The target is a DUF1844 domain-containing protein from Desulfovibrionales.

Target sequence: MTDEGKSGCGCGGARGDATPQMPQVTFSTFILSLASSALVQLGEVPDPDTGRISENLLMGKHTIDVLTMLQDKTRACIDDDERRLLDGILYELRMKYVVKAK

Starting nanobody, numbered sequentially along the chain: EVQLVESGGGVVQPGGSLRLSCAASGFDIGNLWLYWYRQAAGIERELIASISPEGTTYYVDSVKGRFTISRDNSENTMYLQMNSLRAEDTGLYYCAALLYDEELQRLRLYWGQGTLVTVSS

This is the structural model for those sequences.
């Protein structure tokens, strides 16, 4: 197991690629999964479970708060690509939330 | 380069079957929301089926029981099996994926070019 992570952070490196038949679980794929859920909750894309576009702004805000907590907790561990992804996602979701909550 | 390419469309008799494929390149579909839409002439594009990363599926009532959406993450491909086809199923069929656009720094739906399905005698 290699730990090529950033100094000063307790976040160790994870295992590499998953098997060919299973998708990789990474910080970025987890963040994108949460962001996708937030978009559904904000009514921006169809819910893949129901096919409907509907708004649940309380849940949308909650998911944004989860992403904010992750941003705060991981600030010292994540690389530049992961930081750019998370920052961009939070900016987008917050803007959409403000528009919907008016 | 990010692409979705549909294939498998064609002309089929009522009651027939077709299997549509949506091959993804430039990204991995494994944790993505995936969708099939169709567009009949003069009508807005409508969602007809979707599949979550966990494998939960949705179908609009008009295709329920006749169409089956599936994904094969190892082939990076989504499918739509269409059985018992009817004239009203005629249209352009598009696959879509909810994917992060790095240039725009936001999530958006990416679309394929569409594949034509014609159900006629």
């Amino acid at each position: 197991m290699t730990d090529e992570g950033k100094s000063g952070c307790g976040c160790g490196g994870a295992r590499g690629d998953a098997t060919p038949q299973m998708p990789q679980v990474t910080f970025s794929t987890f963040i994108l999964s949460l962001a996708s859920s937030a978009l559904v909750q904000l009514g921006e894309v169809p819910d893949p479970d129901t096919g409907r576009i509907s708004e649940n702004l309380l849940m949308g805000k909650h998911t944004i708060d989860v992403l904010t907590m992750l941003q705060d907790k991981t600030r010292a561990c994540i690389d530049d690509d992961e930081r750019r992804l998370l920052d961009g996602i939070l900016y987008e979701l917050r803007m959409k939330y403000v528009v919907k909550a008016k | 380069e990010v692409q979705l390419v549909e294939s498998g469309g064609g002309v089929v008799q009522p009651g027939g079957s077709l299997r549509l494929s949506c091959a993804a390149s430039g990204f991995d579909i494994g944790n993505l929301w995936l969708y099939w839409y169709r567009q009949a002439a003069g009508i807005e594009r409508e969602l007809i089926a979707s599949i979550s990363p966990e494998g939960t599926t949705y179908y609009v009532d008009s295709v329920k029981g006749r169409f089956t959406i599936s994904r094969d993450n190892s082939e990076n491909t989504m499918y739509l099996q269409m059985n018992s086809l009817r004239a009203e199923d005629t249209g352009l069929y598009y696959c879509a994926a909810l994917l992060y656009d790095e240039e725009l720094q936001r999530l958006r739906l990416y679309w394929g070019q569409g594949t034509l399905v014609t159900v006629s005698s």

All structures and outcomes here come from computational prediction, and none is measured in an assay.

## Mutant 1

The binder's CDR2 takes two swaps, T to N at position 56 and Y to N at position 58. T56 grazes target D49, while Y58 lies across the target loop at D49, T50 and G51. The mutant ranks far lower than the starting design, which remains the parent. No reliable pose emerges, perhaps because asparagine cannot replace the ring's broad surface.

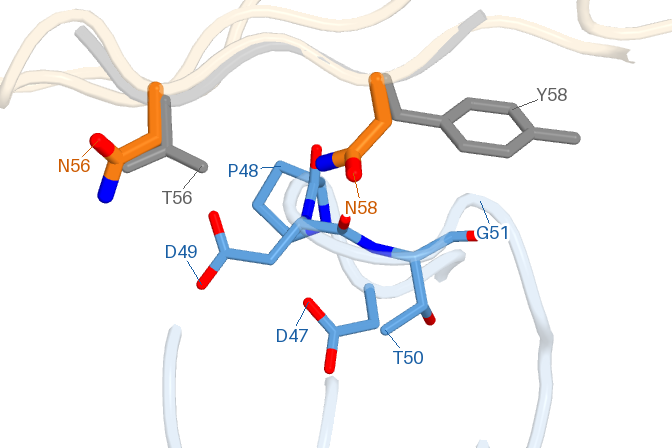
Asparagines 56 and 58 on the parent's pose near target D47 to G51, with old side chains gray, new ones orange and target residues blue. Each close-up shows one of several predicted models, with close polar atoms joined by dashes; the text counts only contacts that most of the models share.

## Mutant 2

Three binder tyrosines change: Y to L at position 35, Y to T at position 58 and Y to H at position 100. Y35 hydrogen-bonds to the backbone of target P46, Y58 covers the same loop, and Y100 meets the target's helical L32, L85 and I89. The swaps are predicted to impair binding severely. The binder's placement becomes uncertain, plausibly from losing a hydrogen bond and hydrophobic packing together.

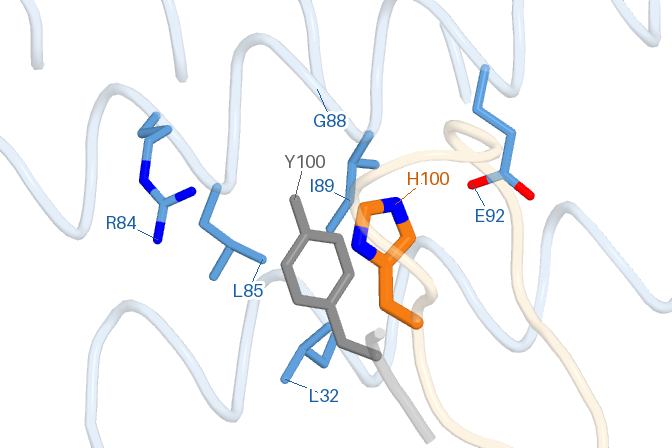
Y to H at position 100, on the parent's pose near target L32, L85 and I89.

## Mutant 3

S to W at position 50 accompanies T to N at position 56. Binder S50 rests against target P48 and hydrogen-bonds to its backbone, while T56 brushes target D49. This mutant comes out far behind in the prediction, without a dependable pose. Tryptophan may be too bulky for a site so close to the loop.

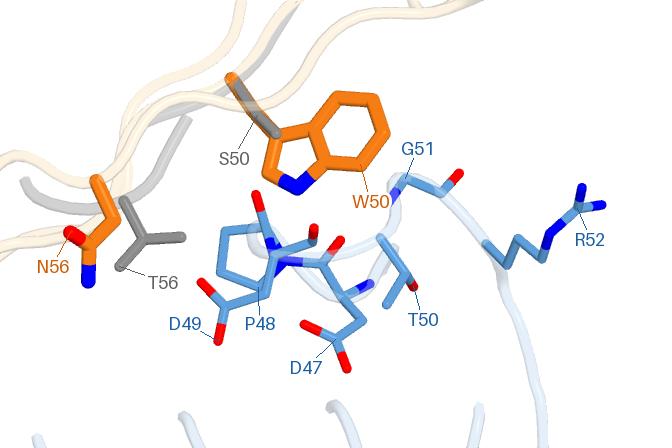
Tryptophan 50 and asparagine 56, on the parent's pose near target D47 to R52.

## Mutant 4

Two binder residues trade identities, S to Y at position 50 and Y to S at position 58. In the parent they cover target P48 through G51. The exchange is predicted to weaken binding greatly, and the complex is unresolved. The small hydroxyl and the ring appear not to be interchangeable.

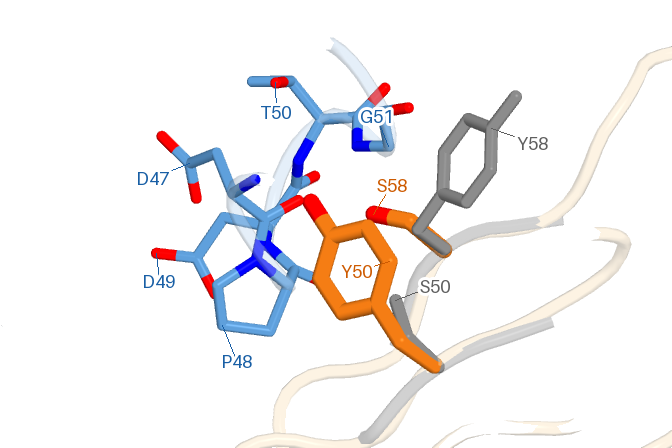
Tyrosine 50 and serine 58, on the parent's pose near target D47 to G51.

## Mutant 5

The swaps are W to M at position 33, L to Y at position 98 and E to Q at position 102. Binder W33 contacts target S36, V40 and P48, L98 contacts target S36, L39 and V45, and E102 has no lasting partner. The mutant ranks far lower. Its contacts cannot be assigned, but tyrosine may crowd the space that leucine fills.

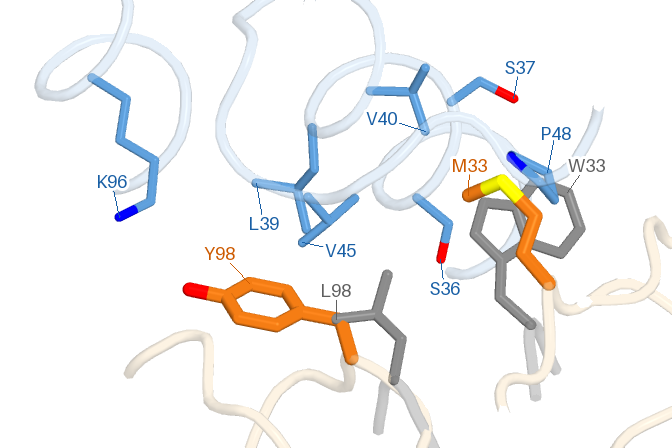
Methionine 33 and tyrosine 98 with target S36, L39, V40, V45 and P48.

## Mutant 6

W to P at position 33 is paired with L to F at position 107. Binder W33 touches target S36, V40 and P48. L107, in CDR3, sits against target L32, A35 and L39, with a backbone hydrogen bond to E92. The pair is predicted to improve binding, and this mutant becomes the parent. P33 keeps S36 and P48 but loses V40, while F107 retains leucine's contacts and adds packing against E92. Either a stiffer CDR1 or the larger ring could be responsible.

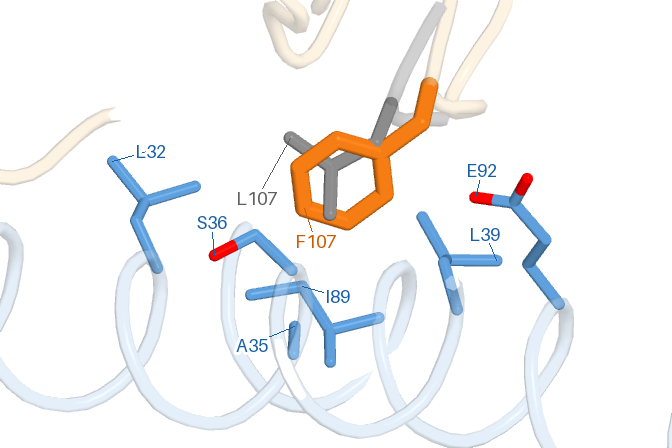
L to F at position 107 with target L32, A35, L39 and E92.

## Mutant 7

This mutant carries Y to M at position 35 and Y to L at position 58. Binder Y35 touches and hydrogen-bonds to target P46, and Y58 lies on target T50 and G51. It comes out far behind in the prediction, with no settled pose. Hydrophobicity alone seems insufficient at this loop, since neither replacement offers a flat ring or a hydroxyl.

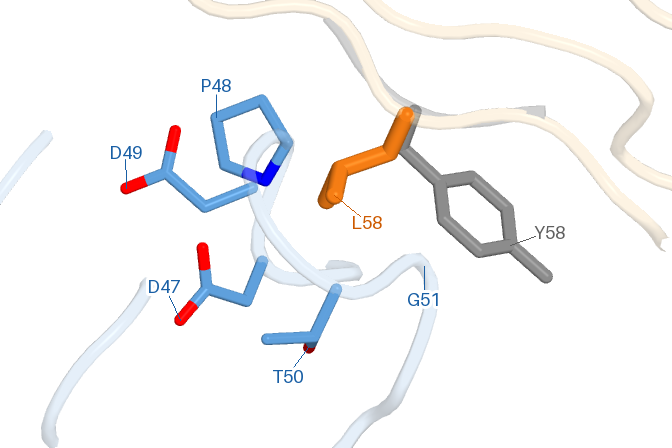
Y to L at position 58, on the parent's pose near target D47 to G51.

## Mutant 8

The binder receives D to V at position 28, S to M at position 50 and T to Y at position 57. S50 hydrogen-bonds to target P48, whereas D28 only skims target P23 and Q24, and T57 skims target P48 and D49. The combination is predicted to weaken binding sharply. No trustworthy pose results, and the loss of serine's short hydroxyl side chain is a likely contributor.

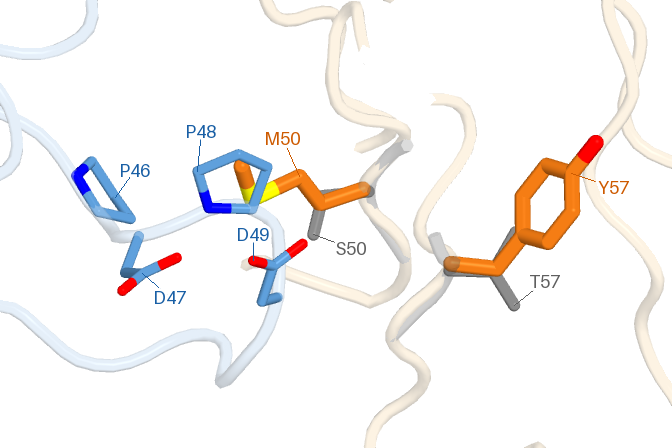
Methionine 50 and tyrosine 57, on the parent's pose near target P46 to D49.

## Mutant 9

Here the swaps are D to G at position 28, I to E at position 51 and Y to P at position 100. Binder D28 lightly touches target P23 and Q24, I51 grazes target P48, and Y100 spans target L32, L85, G88 and I89. The mutant ranks lower. G28 has no stable contact, E51 still grazes P48, and P100 reaches only L32. Uncovering much of this hydrophobic helical patch probably accounts for part of the decline.

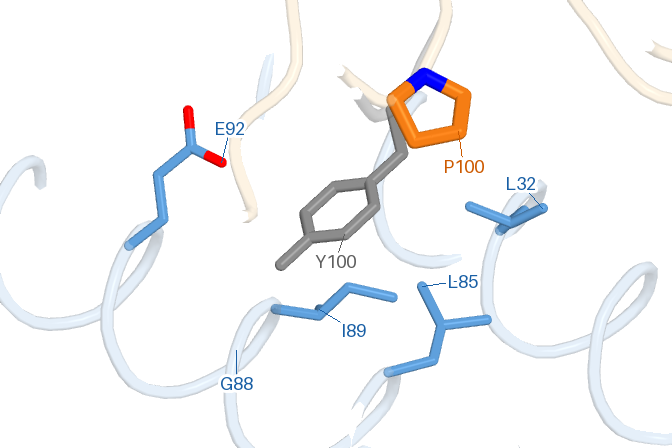
Y to P at position 100 with target L32, L85, G88 and I89.

## Mutant 10

Y to M at position 35 joins Y to H at position 58 and L to N at position 98. The binder tyrosines hold target P46, T50 and G51, and L98 nestles among target S36, L39 and V45. These swaps are predicted to impair binding greatly, leaving the pose uncertain. Methionine cannot keep tyrosine's hydrogen bond, and polar asparagine probably suits L39 and V45 poorly.

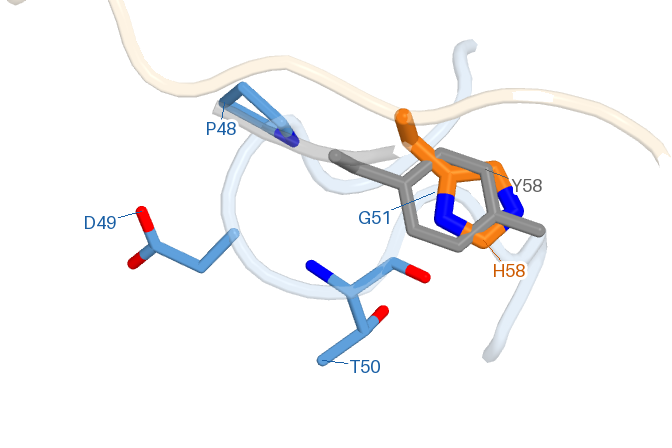
Y to H at position 58 with target P48 to G51.

## Mutant 11

The swaps are S to G at position 50, Y to K at position 58 and L to I at position 98. On the target, the old residues respectively engage P48, the T50 and G51 pair, and the patch of S36, L39 and V45. The mutant ranks far lower and cannot be placed reliably. Glycine lacks the hydroxyl, lysine lacks the ring and isoleucine branches differently, so any of them could disturb the fit.

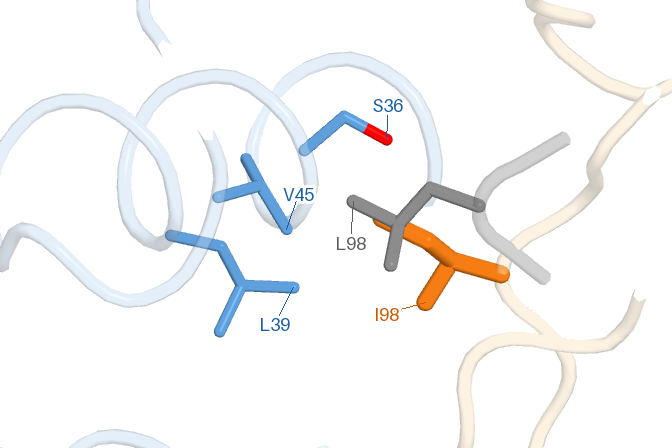
L to I at position 98 with target S36, L39 and V45.

## Mutant 12

CDR1 takes N to F at position 31 and L to A at position 32. Binder N31 makes only glancing contact with target P23, T29, S33 and S36, and binder L32 has no steady partner. The swaps are predicted to strengthen binding, and both pass into the new parent. F31 settles against target P23, Q24, V25 and T29, while A32 stays off the interface. Binder S52 also gains a hydrogen bond to target D49, and F107 gains contact with target S36. A ring covering proline and valine is a plausible explanation, although its effect is not separated from alanine's.

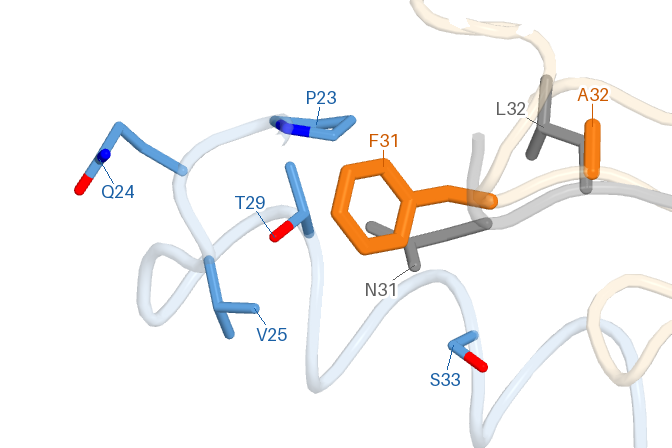
Phenylalanine 31 and alanine 32 with target P23, Q24, V25 and T29.

## Mutant 13

This mutant combines S to F at position 50, I to N at position 51 and R to G at position 106. Binder S50 hydrogen-bonds to target P48, I51 brushes that proline, and R106 leans on target E92. It comes out far behind in the prediction, with no convincing pose. Phenylalanine may obstruct the loop, and the other swaps may unsettle CDR2 and CDR3.

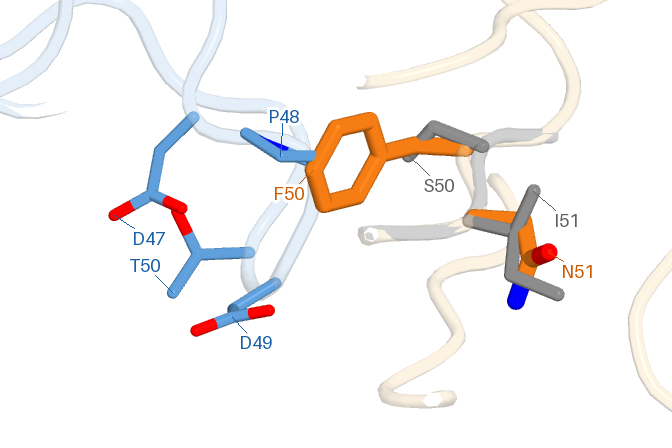
Phenylalanine 50 and asparagine 51, on the parent's pose near target D47 to T50.

## Mutant 14

The swaps are D to T at position 28, T to S at position 56 and F to L at position 107. Binder D28 now rests on target P23, T56 on target D49, and F107 on target L32, A35, S36, L39 and E92. The mutant ranks higher and becomes the parent. T28 keeps P23, S56 only grazes P48 and D49, and L107 retains A35, L39 and the backbone hydrogen bond to E92. This sparser packing does not explain the gain, but phenylalanine is evidently dispensable at position 107.

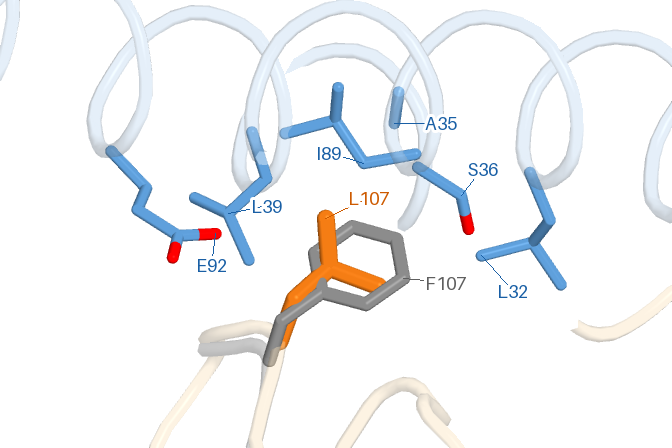
F to L at position 107 with target L32, A35, L39 and E92.

## Mutant 15

CDR2 receives S to R at position 52 and Y to R at position 58. Binder S52 abuts target P48, and Y58 covers target T50 and G51. The pair is predicted to impair binding heavily, and no clear pose forms. Although the target loop carries acidic D47 and D49, close fit may matter more there than opposite charge.

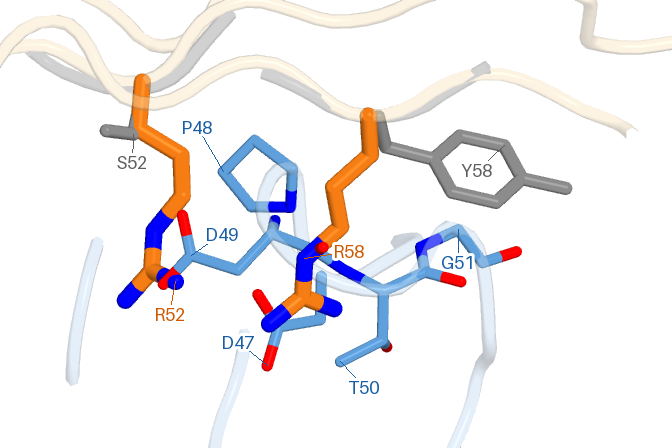
Arginines 52 and 58, on the parent's pose near target D47 to G51.

## Mutant 16

CDR3 takes L to G at position 99 and Q to G at position 105. Binder L99 has no persistent contact, and Q105 skims target R84, G88 and E92. The mutant ranks about level with the parent, which is retained. G99 has no partner, and G105 skims only G88. Binder S56 gains a hydrogen bond to target D49, perhaps offsetting the packing lost by P33 against target S36 and by Y35 against target P48.

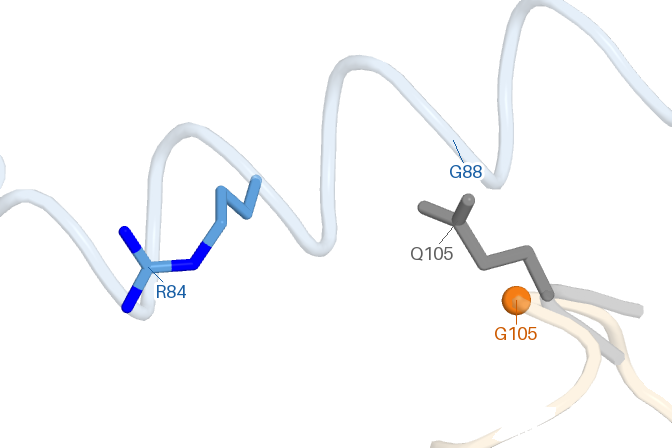
Q to G at position 105 with target R84 and G88.

## Mutant 17

D to S at position 101 and L to E at position 104 accompany Q to G at position 105. Of these binder residues, only Q105 reaches the target, lightly, at R84, G88 and E92. Predicted binding is essentially unchanged, so the parent stays. G105 brushes E92, and binder Y100 adds contact with target G88. S101 and E104 remain off the interface, which may be why they are tolerated.

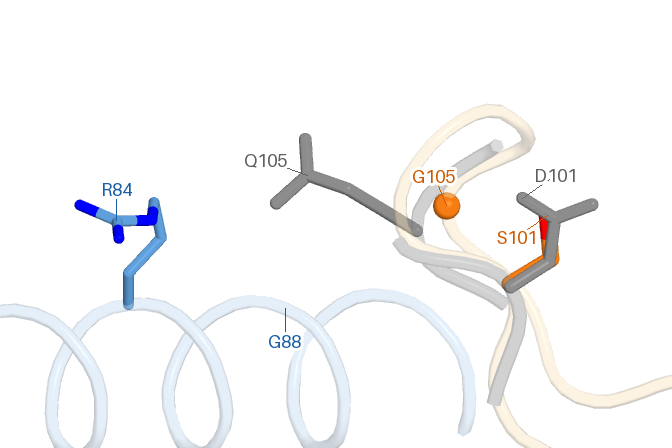
Serine 101 and glycine 105 with target R84 and G88.

## Mutant 18

The swaps are F to T at position 31, S to V at position 50 and S to N at position 52. Binder F31 covers target P23 to V25 and T29, and both serines touch target P48. The mutant ranks far lower, and its pose is undetermined. Losing both the aromatic cover and the S50 hydrogen bond probably loosens separate parts of the interface.

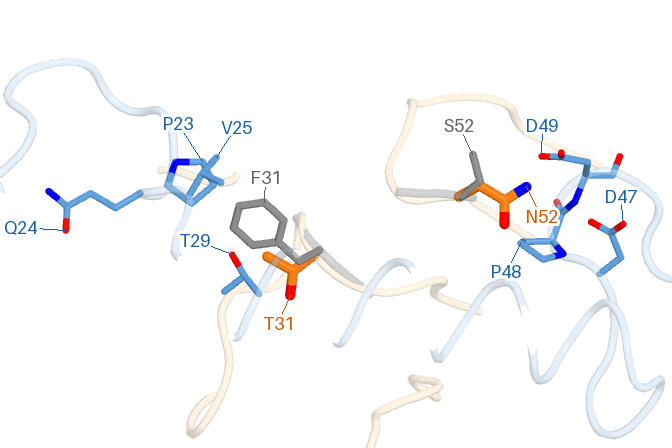
Threonine 31 and asparagine 52, on the parent's pose near target P23 to V25 and D47 to D49.

## Mutant 19

E to A at position 54 is combined with Q to G at position 105. Binder E54 has no regular partner, while Q105 grazes target R84, G88 and E92. The mutant comes out behind in the prediction and is not kept. A54 likewise lacks a partner, and G105 still grazes G88 and E92, so the contacts do not explain the decline. The tolerance of G105 in mutants 16 and 17 points toward position 54, though neither swap is tested alone.

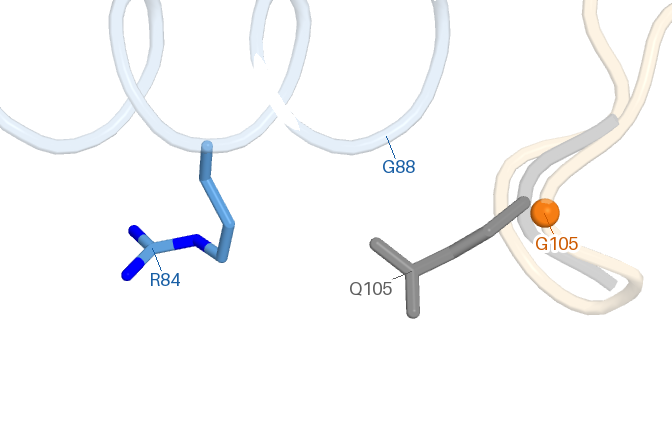
Q to G at position 105 beside target R84 and G88.

## What the predictions favor

Mutant 14 is the best design overall, ranking far higher than the start with a confidently predicted interface. It carries T28, F31, A32, P33 and S56, with position 107 back at leucine.

Final sequence: EVQLVESGGGVVQPGGSLRLSCAASGFTIGFAPLYWYRQAAGIERELIASISPEGSTYYVDSVKGRFTISRDNSENTMYLQMNSLRAEDTGLYYCAALLYDEELQRLRLYWGQGTLVTVSS

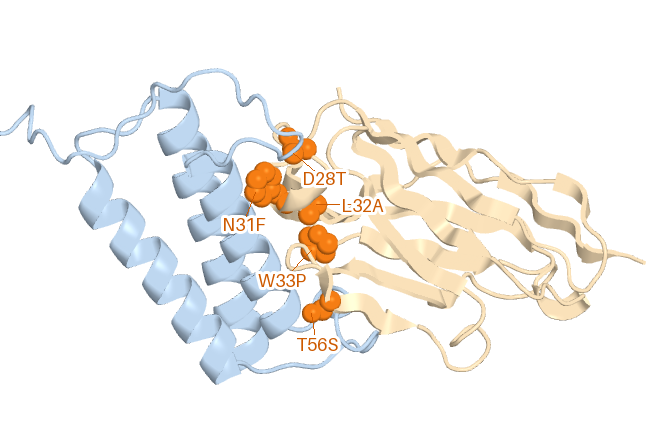
The final complex, with the target pale blue, the binder pale orange and side chains that differ from the start as orange spheres.

Every mutant contains several swaps, so preferences at single positions are inferences. Against the target's helices, the predictions favor hydrophobic binder residues: L98 by target L39 and V45, Y100 across target L32, L85 and I89, and leucine or phenylalanine at position 107 by target A35 and L39. Target E92 meets binder R106 and the backbone of residue 107. In CDR1, they favor an aromatic residue at position 31 over target P23 to V25, and accept compact proline at position 33. Binder positions 99, 101 and 104 appear tolerant.

The most consistent preference is for a close fit around the target loop from P46 to G51. Binder Y35 and S50 supply hydroxyls suited to its backbone, and Y58 lays a flat ring across it, supported by L47 and S52. Every mutant altering position 35, 50, 58 or 98 ranks far lower. The predictions therefore favor keeping those residues, and avoiding added bulk or a missing hydroxyl at position 50, long charged side chains against the loop, and loss of the ring at position 100.